Binding a Mobilization Protein from Acinetobacter

The target was a mobilization protein from Acinetobacter, or possibly one domain of it, and its partner was a helical minibinder of 92 residues.

Target sequence: MGVESLDQKIAKQEERLKQLKAQKQAVIAREKKKQSEQQRKEDTRRKILLGSYLIKKKENEQDKEKILAELNEYLTEDRDRKLFNL

Starting binder: SEEEFEENIEEFVELILKIIELIEEDDEENEEEIQKLLEKAVKVLEKIFEKAPNSEKLMDKFADEIDEGMEESDNPDLFWLILMALMMNAKQ

Predicted complex (target, then binder):
Amino acid sequence: MGVESLDQKIAKQEERLKQLKAQKQAVIAREKKKQSEQQRKEDTRRKILLGSYLIKKKENEQDKEKILAELNEYLTEDRDRKLFNL
Amino acid sequence: SEEEFEENIEEFVELILKIIELIEEDDEENEEEIQKLLEKAVKVLEKIFEKAPNSEKLMDKFADEIDEGMEESDNPDLFWLILMALMMNAKQ
């Protein structure tokens, strides 16, 4: 077995490694995307549940006034305050 | 009906996306149109909230469409802020 034959075997293994690395990266990217999508959906559901709580809480006028006062201090942009009539 | 609920969700998301578009134009002439769309969106939200909080299936559908709308908007923080403002103006 000569040096040239060993070089050919090495090149074949290097190409196979490159293909496996590409496959690994595709799997990692797919799993990362799936995980990110799941987290975003959970965040959206939490936001909607908080909104449902706010609709119920603001039926009390004192609670509504307190929420709006806190939002006025929390919000930094006048555009955003306009959305709440502040 | 479930079909009417889905139509209300689609209309609601479209209204928010339009409001975002008008806000991002940053044109004072848009303020009256924005107010009209906000008022319409509040009424649609009230219809949605008649059913969604009492059903995991309808809440999941609503949340999925809101999530898709936020992704489509390129401005999910503004989308959420508008949604919060609409919720603060919605009646029981």

The target's site was mostly helical, with a basic patch (R40, K41, R45), a hydrophobic surface (I48, L54, I55, L83, F84) and a charged edge (R79, D80, K82). All structures and shifts in binding were computed, and none was checked by experiment. Each trial mutated the template, meaning the best binder up to that point, and was compared with it. Residues below are the binder's unless assigned to the target.

1. With D67E+W80Y+M88F, affinity was predicted to fall. D67 had paired with target R40, W80 had rested on target K47, and M88 had nestled among target L54, I67, L68 and F84. The variant could not be placed reliably, so the cause was unresolved, and the starting binder remained the template.

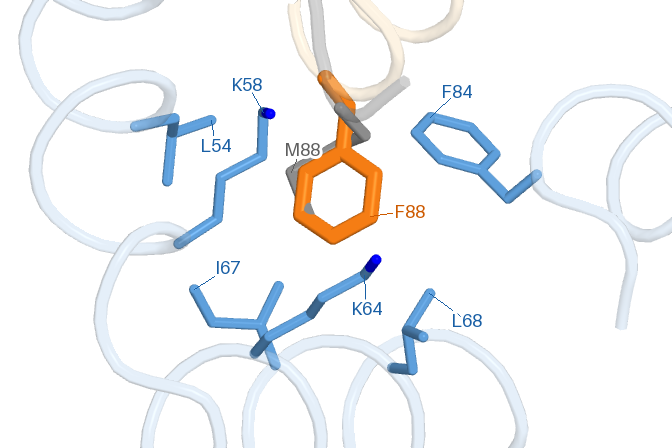
M88F is shown with the old side chain gray, the new one orange, and target residues including L54, I67, L68 and F84 blue. Throughout, dashed lines are the polar contacts of just the one model drawn; the discussion ignores those that don't recur across predictions.

2. Upon F62L+E71Q, the complex was expected to form more readily. Leucine lay against target I48 as phenylalanine had, while glutamine stayed against target R40 without the former salt bridge. These contacts did not explain the gain. Both mutations entered the template.

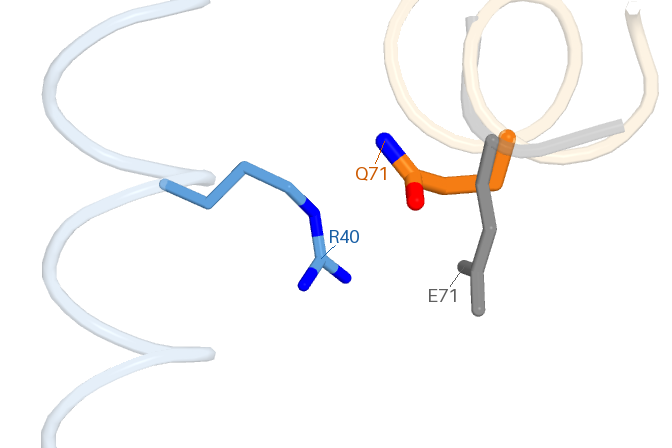
E71Q is shown beside target R40.

3. For M87V+N89Q, the computed verdict was strongly destabilizing for binding. M87 had covered target G51 and I55, whereas N89 had only grazed target K58. The shorter, branched valine may have left that surface unfilled, but no dependable model of the complex emerged. The template stood.

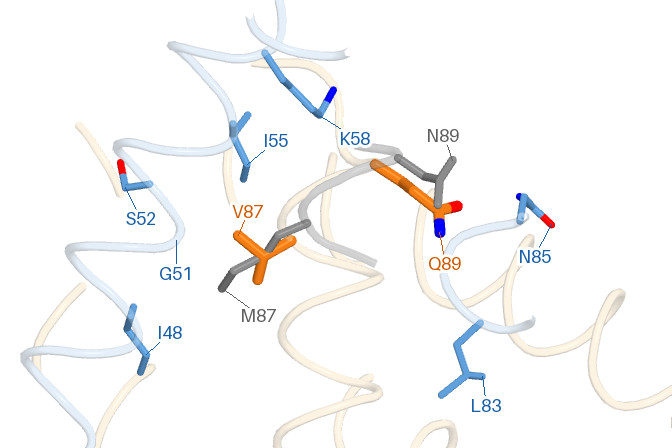
M87V+N89Q is laid onto the earlier design's pose, near target G51, I55 and K58.

4. The predicted effect of A63Q+I66Y+Q92M on binding was severely detrimental. A63 had touched target R45, I66 target T44 and I48, and Q92 target I55. Larger side chains may have crowded the binder's third helix against the target, although the variant's placement was uncertain. None was kept.

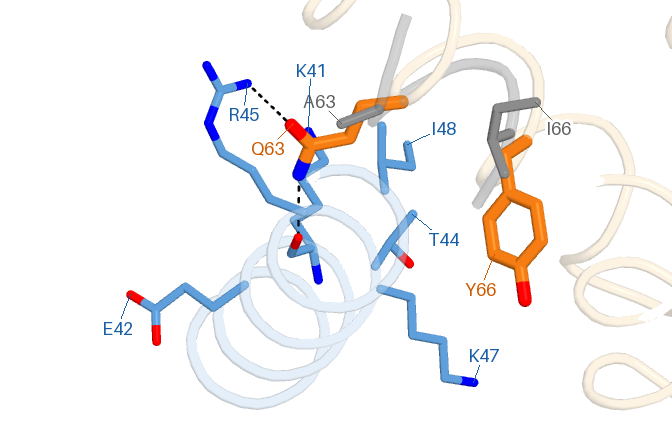
A63Q+I66Y is shown with target K41, T44, R45 and I48.

5. When the binder carried M88W+A90W, its predicted affinity fell sharply. M88 had occupied the target's hydrophobic cluster around F84, and both residues had made backbone hydrogen bonds with target K58. The tryptophans were plausibly too bulky, though no trustworthy structure showed this. The template was unchanged.

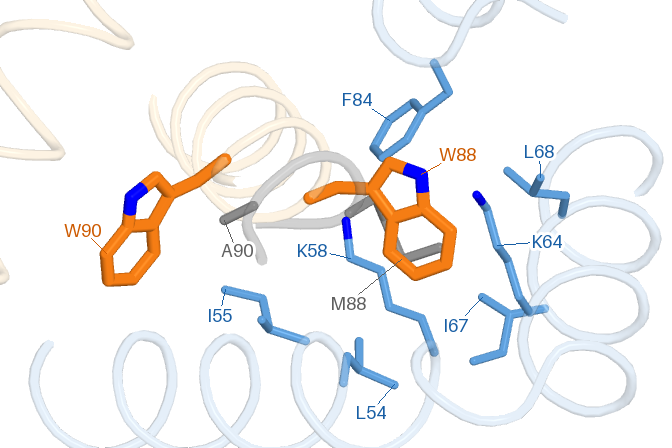
M88W+A90W is shown among target L54, I55, K58 and F84.

6. Upon E56H+I66N, the complex was expected to form far less readily. E56 had merely brushed target R45, while I66 had sat against target T44 and I48. A polar amide would be a poor partner for that isoleucine, but the binding geometry was unresolved. Both mutations were dropped.

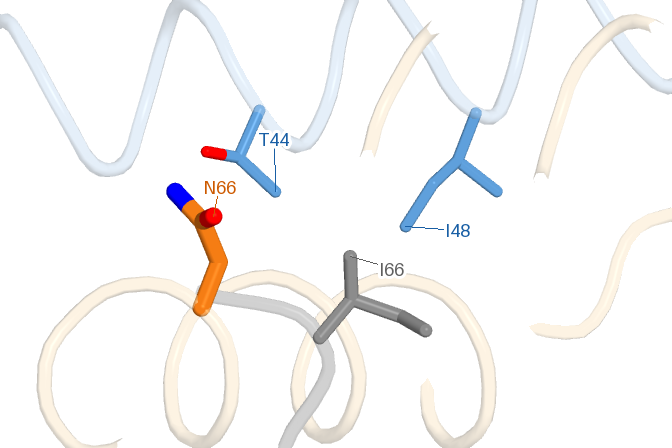
I66N is laid onto the earlier design's pose, beside target T44 and I48.

7. The variant L78R+A90M was computed to be stabilizing for binding. L78 had scarcely reached target L83, whereas arginine formed salt bridges with target E77 and D80 and lay against target R79 despite their like charges. M90 preserved the backbone hydrogen bond to target K58 and added packing on target I55. Nearby, L81 shifted from target L83 and F84 to target L75. Either charge pairing or added nonpolar contact could have helped, and both mutations were carried forward.

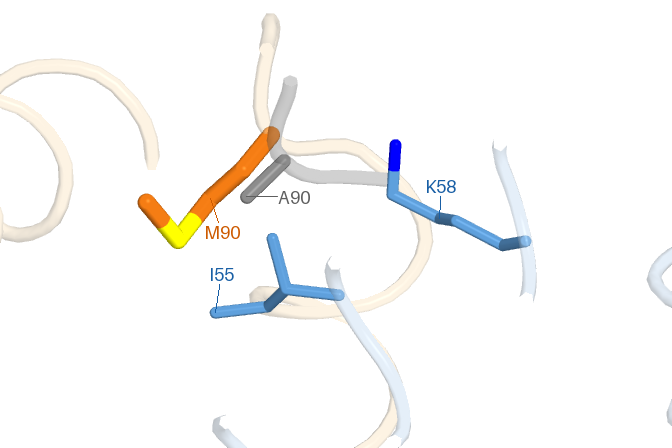
A90M is shown with target I55 and K58.

8. The modelled effect of I23V+D26W+W80Y on binding was favorable. V23 maintained the contacts with target R79. D26 had hardly met that arginine, but tryptophan spread over it and target K82, whose long side chains suit an aromatic face. Y80 stayed on target K47 and hydrogen-bonded to its backbone, and E24 gained a backbone hydrogen bond with target R79. All three mutations joined the template, including W80Y, which had been discarded in different company in trial 1.

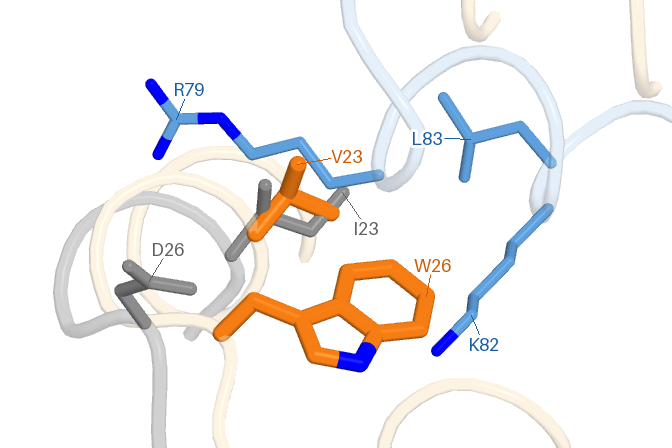
I23V+D26W is shown with target R79, K82 and L83.

9. With E24D+Q71E+M88L, affinity was predicted to fall steeply. D24 held the backbone hydrogen bond to target R79, and E71 regained its salt bridge with target R40. Leucine at 88, however, lost methionine's contacts with target L54 and L68, suggesting that reach mattered there as well as hydrophobicity. The template was retained.

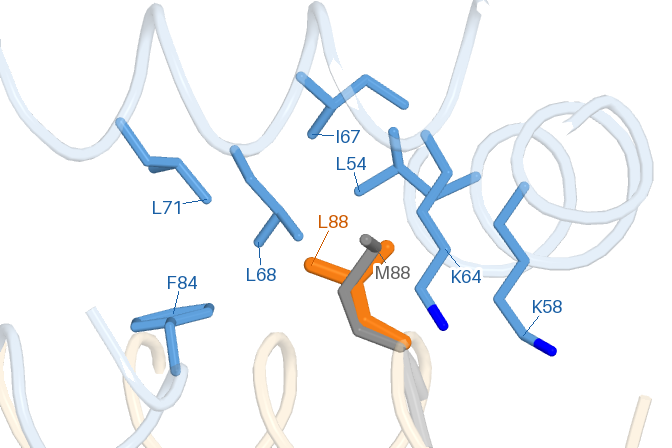
M88L is shown among target L54, I67, L68 and F84.

10. Upon E31K+D67E+I82A, the complex was expected to form much less readily. Lysine at 31 replaced a salt bridge to target K82 with a like charge. E67 still paired with target R40 but lost the hydrogen bond to target T44 and the packing on target K41. A82 still touched target L83, while Y80 lost its hydrogen bond. Any of these losses might have contributed, and the variant was set aside.

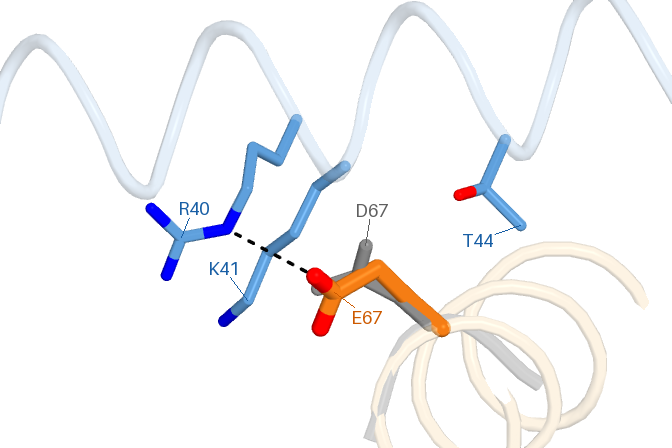
D67E is shown with target R40, K41 and T44.

11. For E31T+D64E+D67W, the computed verdict was strongly destabilizing for binding. T31 let go of target K82, and W67 lay on target R40 and T44 without aspartate's salt bridge or hydrogen bond. New salt bridges, from E64 to target K41 and from E24 to target R79, apparently could not compensate. Nothing was carried forward.

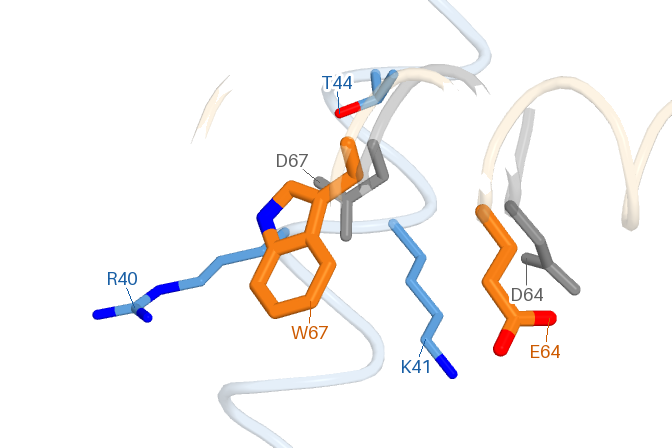
D64E+D67W is shown beside target R40, K41 and T44.

12. The predicted effect of D67Y+A85M on binding was severely detrimental. Tyrosine removed the carboxylate that had engaged target R40 and T44, and methionine added bulk where A85 had fitted against target L83 and F84. Either could have disrupted the interface, which was not modelled reliably. The template stood.

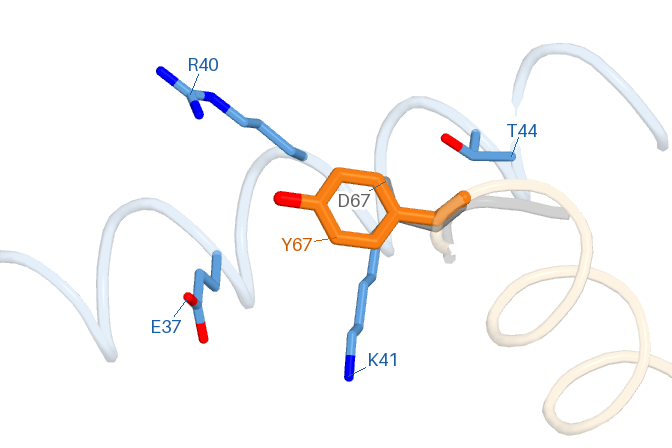
D67Y is shown with target E37, R40, K41 and T44.

13. When the binder carried D67Q+Y80R, its predicted affinity dropped greatly. Glutamine lacked the charge that had paired with target R40, and arginine put a positive charge where tyrosine had rested on target K47. Poorer charge matching was a reasonable inference, though no credible pose supported it. Neither mutation was kept.

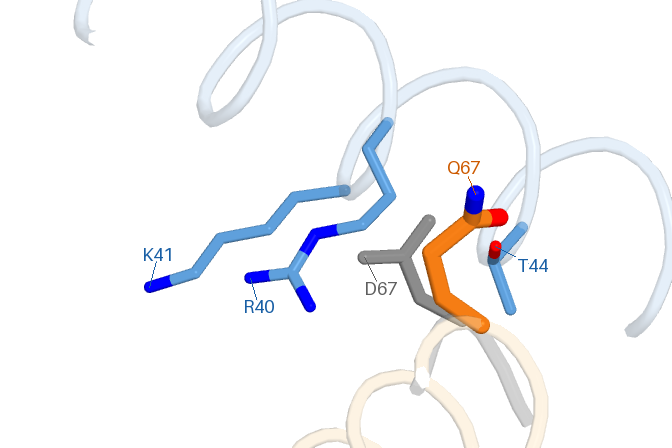
D67Q is shown near target R40, K41 and T44.

14. Upon F49I+I82F, the complex was expected to form far less readily. F49 had leaned on target I55, and I82 on target L83. Both replacements were still hydrophobic, which hinted at a problem of shape, but the variant's position on the target was uncertain. The template was unchanged.

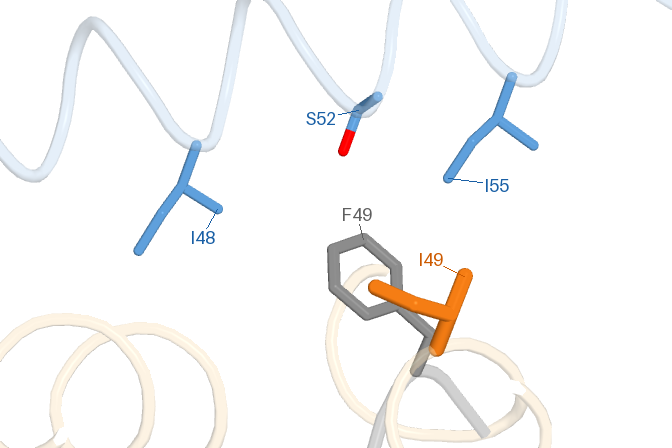
F49I is shown with target I48, S52 and I55.

15. The variant P53M+A63V was computed to be stabilizing for binding. P53 had made no lasting contact, whereas methionine reached target L49 and S52. Valine extended alanine's contact with target R45 to target K41, T44 and I48. D64 gained a salt bridge with target K41, although Y80 lost its hydrogen bond. Fuller packing probably underlay the gain, and both mutations entered the template.

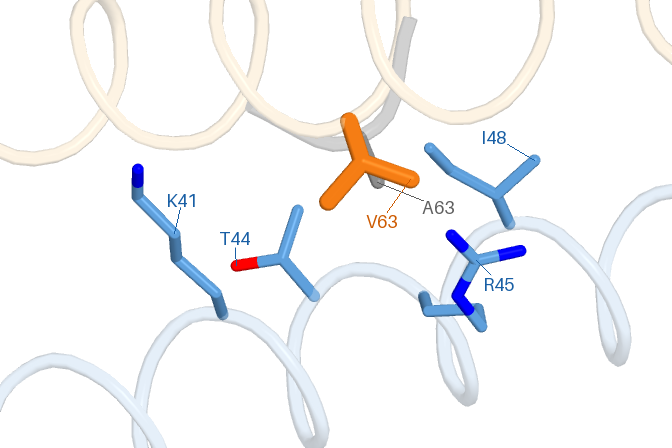
A63V is shown among target K41, T44, R45 and I48.

16. The modelled effect of I20A+F49M+N54A on binding was roughly neutral. Positions 20 and 54 had no steady target partner before or after. M49 only skimmed target S52 and I55, where F49 had packed. Other losses included the bridge from E31 to target K82, while W26 gained contact with target L83. The contacts did not explain this tolerance, and the template was retained.

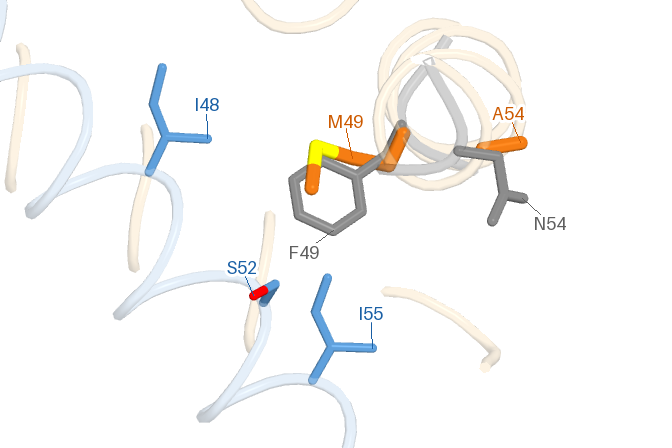
F49M+N54A is shown with target I48, S52 and I55.

17. With V63I+M70I, affinity was predicted to fall. Isoleucine at 63 lost contact with target K41, and position 70 remained marginal. M53, L62 and D67 also lost their packing on target L49, I48 and R40, respectively, as though a change in shape had nudged the helices apart. Neither mutation was adopted.

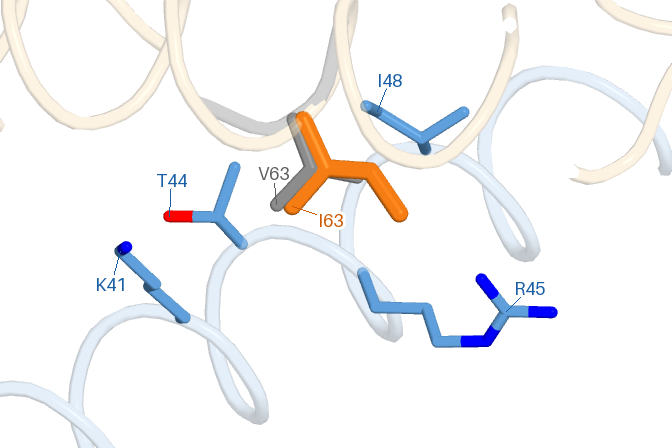
V63I is shown with target K41, T44, R45 and I48.

The best design was the template from trial 15, predicted to bind far better than the starting binder. It carried I23V+D26W+P53M+F62L+A63V+E71Q+L78R+W80Y+A90M.

Final binder: SEEEFEENIEEFVELILKIIELVEEWDEENEEEIQKLLEKAVKVLEKIFEKAMNSEKLMDKLVDEIDEGMQESDNPDRFYLILMALMMNMKQ

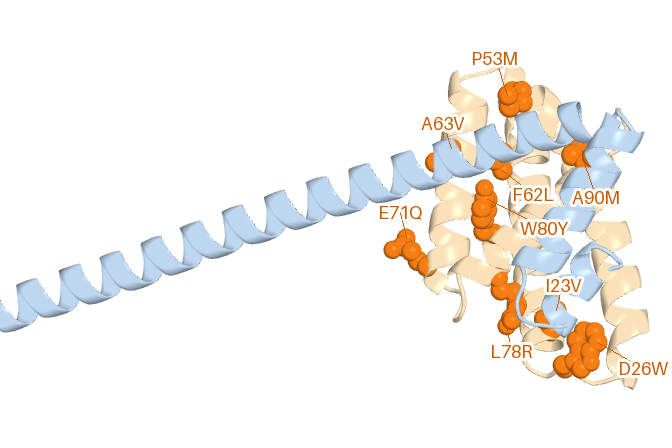
The whole final complex is shown with the target pale blue, the binder pale orange, and side chains that differ from the start as orange spheres.

Because mutations always came in groups, preferences at single positions remained inferences. At the target's basic patch, the predictions favored binder carboxylates at 60, 64 and especially 67, where aspartate engaged both target R40 and T44. Beside them, they favored moderately sized aliphatic residues (L62, V63, I66) against target I48. Flexible methionines at 53, 84, 87, 88 and 90 covered the hydrophobic surface, with I82 and a small A85 against target L83. At the charged edge, the favored designs offered R78 to target E77 and D80, and an aromatic W26 to target R79 and K82.

The predictions disfavored every variant that replaced D67 or M88, even conservatively. They also went against combinations that shortened M87, enlarged A85, replaced I66 or I82, exceeded valine's size at 63, or set a positive charge at 31 or 80 near the target's lysines.